Mutations in a nanobody against an arsenate reductase family protein

Target, an arsenate reductase family protein: MYDFYEYPKCSTCRKAKATLDNLDIDYKAIDIKLNPPTAEQFEKWFEEVPVKKFFNTSGLVYREMGLKDKLADLNEHEAAELLASNGMLVKRPLMVKDNKIVLIGFKEEAYQALAQ

Starting nanobody, numbered sequentially along its chain: DVQLVESGGGLVQAGGSLRLSCAASGFTFTTLLMYWGRQAPGKGREWVSGINLITGHIAYASSVKGRFTISRDNAKNTLYLQMNNLKPEDTALYYCVKWVLPLGGGGVSYSLVKYWGQGTQVTVSS

This is the structural model for those sequences.
Amino acid sequence: MYDFYEYPKCSTCRKAKATLDNLDIDYKAIDIKLNPPTAEQFEKWFEEVPVKKFFNTSGLVYREMGLKDKLADLNEHEAAELLASNGMLVKRPLMVKDNKIVLIGFKEEAYQALAQ
Amino acid sequence: DVQLVESGGGLVQAGGSLRLSCAASGFTFTTLLMYWGRQAPGKGREWVSGINLITGHIAYASSVKGRFTISRDNAKNTLYLQMNNLKPEDTALYYCVKWVLPLGGGGVSYSLVKYWGQGTQVTVSS
């Protein structure tokens, strides 16, 4: 069973959720604004996925904080704590299984591959 | 203008204790993250312990867990590091770091800003 981190008002997340339902994939929906992943989870995921992939670079919070110019100055501890502090900074949707990142963002082909 | 000033360092025998302080001066409005780092001679910077002021999360590097305790006095805007059972490998320049989100004044970007101090030396003799 997957953990599906979403922001419910996000149209991309709605498309991803509908795709999971059509594929009959078991998931637990988690509102990323209310319950973002923890700093410890991000630090584990950084071992396999570059830090910047987790940032919602098109988001208002990311832009208002000026993070485009600060990412190179963040170490992994700082990045993990920042992402955990505000779920609107986090790229969504996320597909997680057994505390491992499976997918970041939505690509229909990638989601369809999960059913195989 | 924000300045961070560390104090409380010194020479101590192995097994001893020290308490470091990091006092902030100047205006800061929203502090997001505060932490202690250290740099031993000829080595890179090491993250030691931090507090996330938004989530309340406190974390320690594995090398200091159980021996060091981070804390904070909100009224004094001061970060502390209680260091117990000190070892020679704890010898380093200890510095505090603060990530803040300043309140903008009319049309100014609210860019995230990092401050760090000059550090306080801790030397642990065997």

Every structure and binding effect described here was predicted by computation, not measured.

1. The binder was modified through S111D/K114S, and its predicted affinity fell sharply. In CDR3, S111 had grazed target E64, M65 and G66, while K114 had formed a salt bridge with target E78. The mutant had no reliable pose. Removing that bridge while adding an acid near a glutamate was a plausible cause, though the two effects were not separated. The starting design remained the incumbent.

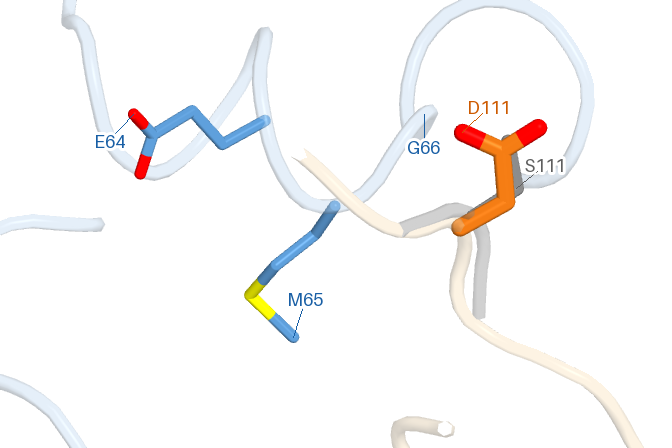
S111D beside target E64, M65 and G66, with the old side chain gray, the new one orange and target residues blue. Throughout, dashed lines are the polar contacts of just the one model drawn; the discussion ignores those that don't recur across predictions.

2. The V113L substitution enhanced predicted affinity, and the mutant became the incumbent. Neither valine nor leucine at this CDR3 position kept a steady contact with the target, so the contacts did not explain the gain.

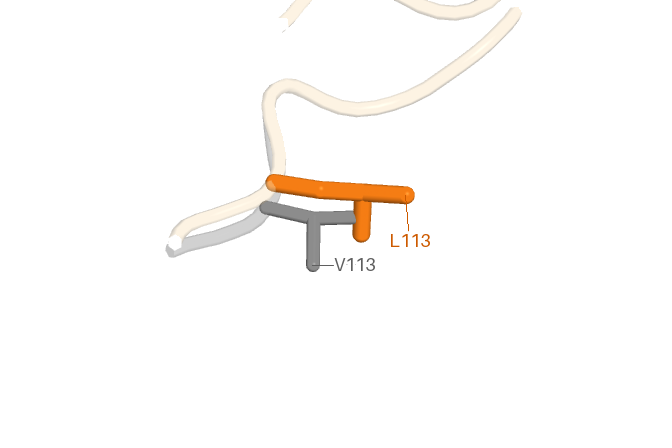
V113L, with no target residue near enough to draw.

3. Following L33V/T55W/S109R/L112M, the binder was predicted to bind far less tightly than the incumbent, which stayed. L33 had rested against target E78 and E81, T55 against target S85, and S109 had brushed target E64. L112 had packed against target M65 and L82, its backbone hydrogen-bonded to M65 and K70. No dependable pose emerged, and the loss could not be assigned to one mutation.

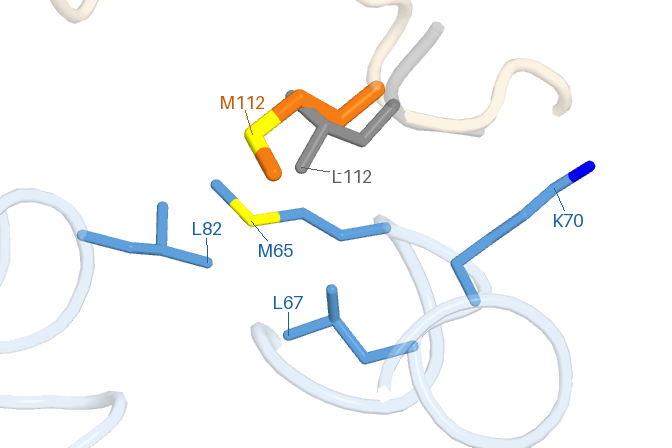
L112M among target M65, L67, K70 and L82.

4. With L32M/Y35F/L101R/L112N, predicted affinity dropped steeply, and the mutant was discarded. The pose shifted, bringing M32 against target M65 and W99 against target L82. F35 still lay against target E78 but lacked the hydroxyl to hydrogen-bond with it. R101 lost target M65, and N112 only skimmed target K70, without the former packing and backbone bonds. Polar replacements for two leucines probably suited the nonpolar patch around target M65 poorly.

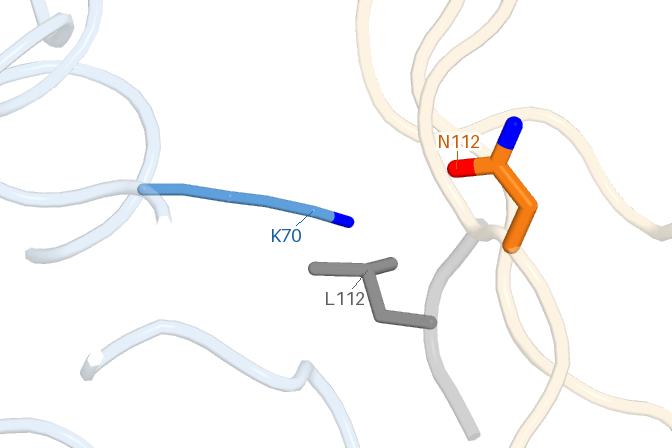
L112N near target K70, with the old binder laid onto the new pose.

5. The Y110G substitution reduced predicted affinity and was not kept. Tyrosine and glycine alike made only glancing contact with target E64 and M65. Elsewhere, W99 gained packing against target D73, while L112 lost it against target L82. Glycine may have loosened CDR3 enough to disturb that leucine.

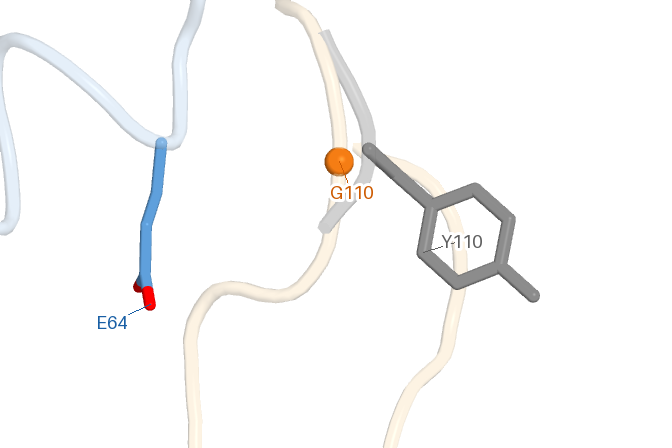
Y110G beside target E64.

6. Following L32I/L33Y in CDR1, the binder was predicted to bind more tightly and became the incumbent. I32 kept a light touch on target L82 and added one on S85. Y33 lay against target E78 and E81, as leucine had. A broad ring with a polar tip may have suited these glutamates better, but the contacts changed little and neither mutation was tested alone.

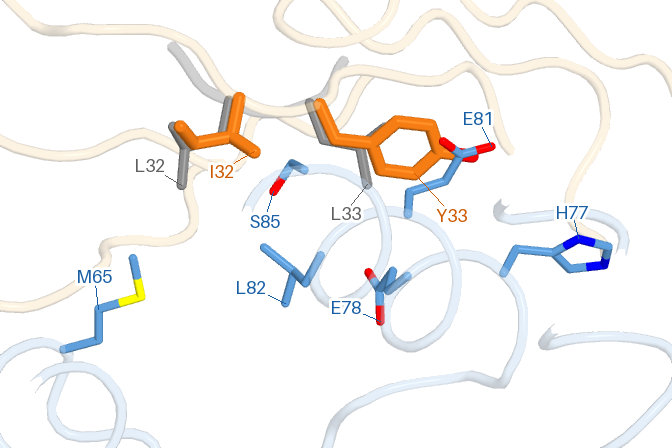
L32I/L33Y with target M65, H77, E78, E81, L82 and S85.

7. The binder was altered through T55Y in CDR2, and its computed affinity fell far below that of the incumbent, which was retained. Threonine had only grazed target E81, A84 and S85. Tyrosine hydrogen-bonded to E81 and packed against A84, and binder N52 gained a hydrogen bond to target S85. These added contacts left the loss unexplained.

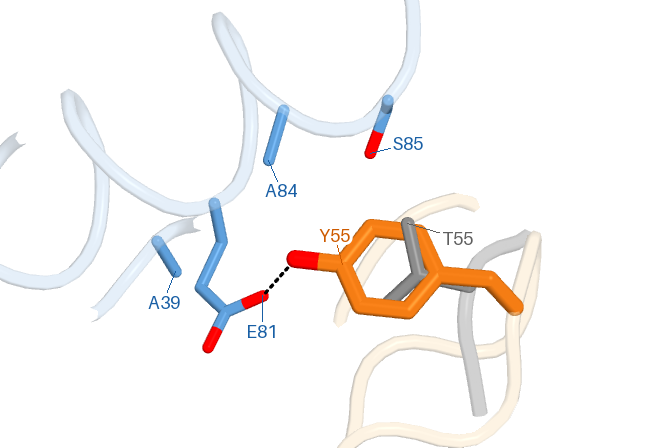
T55Y with target A39, E81, A84 and S85.

8. The S111D substitution, now alone, reduced predicted affinity and was dropped. Serine had lightly touched target E64, M65, G66 and K70. Aspartate made a backbone-to-backbone hydrogen bond with E64 and a salt bridge with K70. The cost of shielding a charge from water, or of placing it near target E64, may have outweighed both.

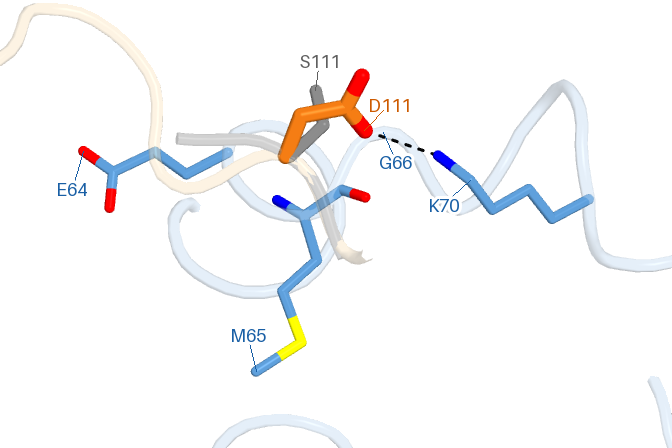
S111D with target E64, M65, G66 and K70.

9. Following I32L/Y33L/L53R/P102T, modelled binding was much weaker, and the incumbent stood. The first two mutations undid mutant 6, leaving L32 brushing target M65 and L82, and L33 against target E78 and E81. Positions 53 and 102 had no lasting target contact before or after. As in mutant 5, W99 gained target D73 while L112 lost target L82. The reversal probably contributed, though indirect effects of the other two mutations remained possible.

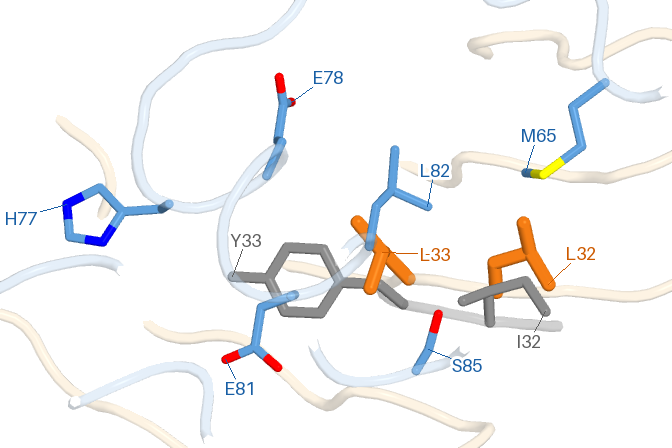
I32L/Y33L with target M65, H77, E78, E81, L82 and S85.

10. With Y33V/Y35F/V97S/W99A, predicted affinity fell heavily, and the mutant was set aside. Y33, Y35 and W99 had all packed against target E78, the last two also hydrogen-bonding to it, while V97 had just reached it. W99 had also covered target K70 and L74. No pose could be trusted afterwards, plausibly because two rings and both hydrogen-bond donors were removed together.

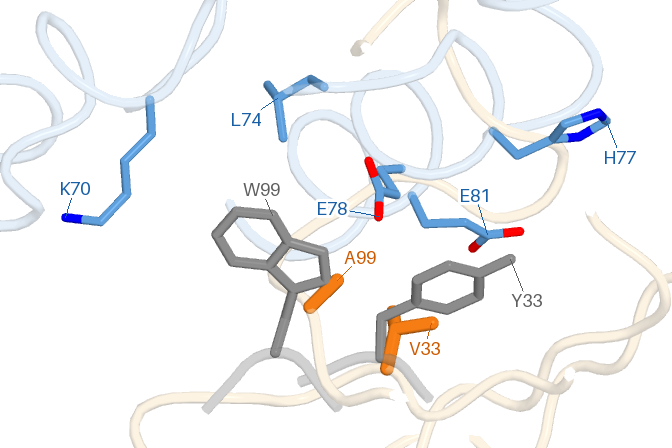
Y33V/W99A laid onto the earlier pose, with target K70, L74, H77, E78 and E81.

11. The Y33H/Y35R/W99L/L101Q substitutions greatly reduced predicted affinity and were not adopted. They replaced the same three aromatics around target E78 and put a polar amide where L101 had met target M65. Arginine could in principle have paired with the glutamate, yet no reliable pose formed, suggesting that charge could not make up for the lost shape and packing.

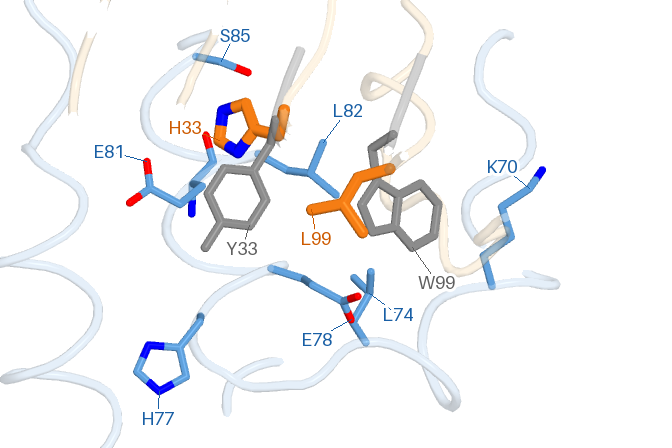
Y33H/W99L laid onto the earlier pose, with target K70, L74, H77, E78, E81, L82 and S85.

12. Following N52H/L112K, the binder was expected to bind far less tightly, leaving the incumbent in place. N52 had hydrogen-bonded to both the backbone and side chain of target E81, and L112 had sat against target M65 and L82. The mutant could not be placed with confidence. Histidine may have missed asparagine's bonding geometry, or lysine may have brought charge into a nonpolar contact.

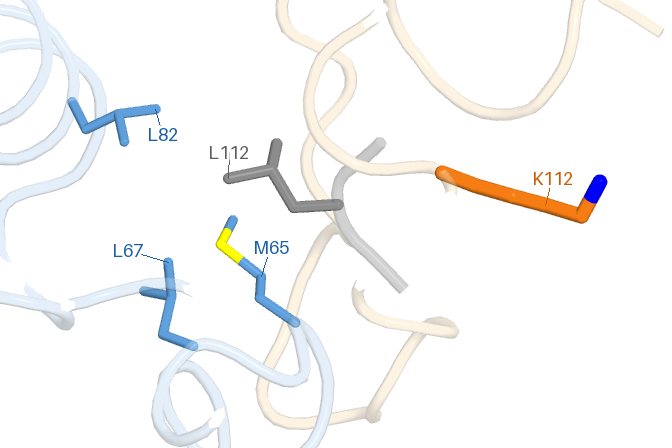
L112K laid onto the earlier pose, with target M65, L67 and L82.

13. The binder was changed through K114Y, and its predicted affinity fell, so lysine stayed. The salt bridge with target E78 gave way to a faint contact with target D73. This single mutation suggested that a positive charge beside E78 was worth keeping.

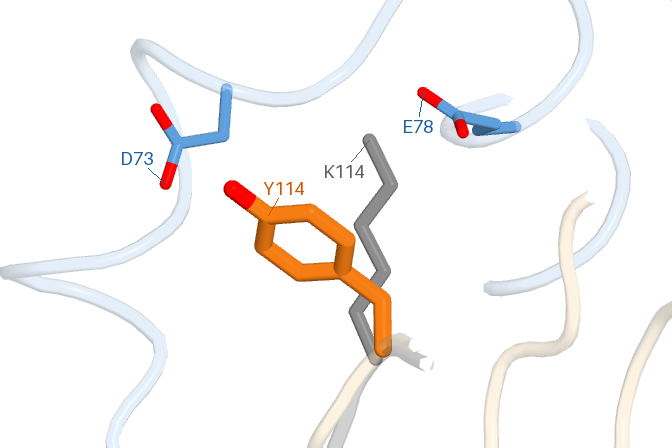
K114Y with target D73 and E78.

14. The V108G/S109V/Y110G/S111P substitutions enhanced predicted affinity, making this mutant the incumbent. Positions 108 and 109 had lacked steady contacts. Now G108 grazed target E64, while V109 hydrogen-bonded to it through the backbone and packed against target M65. G110 and P111 touched those two target residues only lightly. Since Y110G alone had been unfavorable, its effect may have been outweighed or altered by its new neighbors, perhaps with proline restraining the loop.

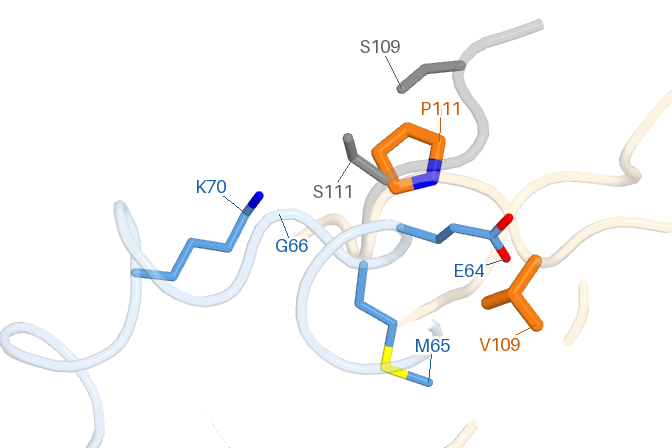
S109V/S111P with target E64, M65, G66 and K70.

15. Following W99Y/L112F, predicted binding was far weaker, and the incumbent was kept. F112 preserved the backbone bonds and extended its packing from target M65 and L82 to L67, K70 and L74. Y99 lay against target E78 and L82, without tryptophan's hydrogen bond to E78 or its packing on K70 and L74. The pose shifted: L101 met target E81 and S85, and P102 met target M65, but Y33 left target E78, I54 left target S85, and N52 lost its bond to the backbone of target E81. The new packing apparently did not repay those losses.

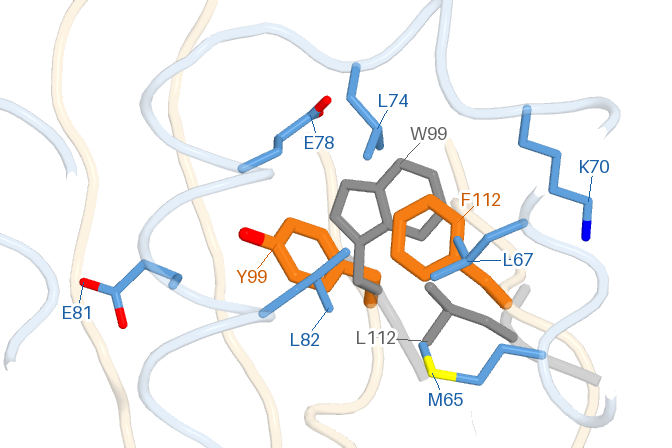
W99Y/L112F with target M65, L67, K70, L74, E78, E81 and L82.

The best design overall was mutant 14, carrying L32I/L33Y/V108G/S109V/Y110G/S111P/V113L. It was predicted to bind far better than the start, with a confidently modelled interface.

Final sequence: DVQLVESGGGLVQAGGSLRLSCAASGFTFTTIYMYWGRQAPGKGREWVSGINLITGHIAYASSVKGRFTISRDNAKNTLYLQMNNLKPEDTALYYCVKWVLPLGGGGGVGPLLKYWGQGTQVTVSS

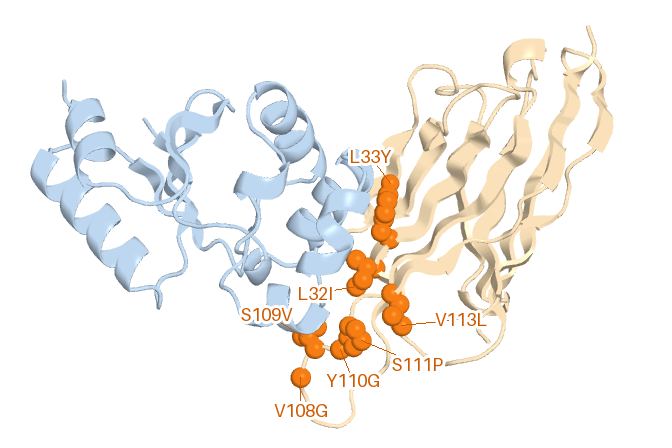
The final complex, with the target pale blue, the binder pale orange and side chains that differ from the start as orange spheres.

The predictions favored a binder that surrounded the target's helical glutamates, E78 and E81, with aromatic packing and hydrogen bonds. Binder Y33, Y35 and W99 enclosed E78, K114 supplied its countercharge, and N52 and H57 hydrogen-bonded to E81. Binder W47 and I54, never mutated, packed against target H77 and S85, respectively. Around target M65, the favored side chains were aliphatic: L101, V109 and L112, the last also reaching target L82. I32 and L113 belonged to the favored sequence despite little or no contact. Most of these preferences were inferred from combined mutations, although L113 and K114 had support from single ones.

The predictions disfavored combinations that stripped the aromatics around target E78 or replaced L101 or L112, as well as tyrosine at binder position 55 or 114 and aspartate at 111. Extra contacts alone did not ensure better predicted affinity, and every gain left the core around target E78, E81 and M65 in place.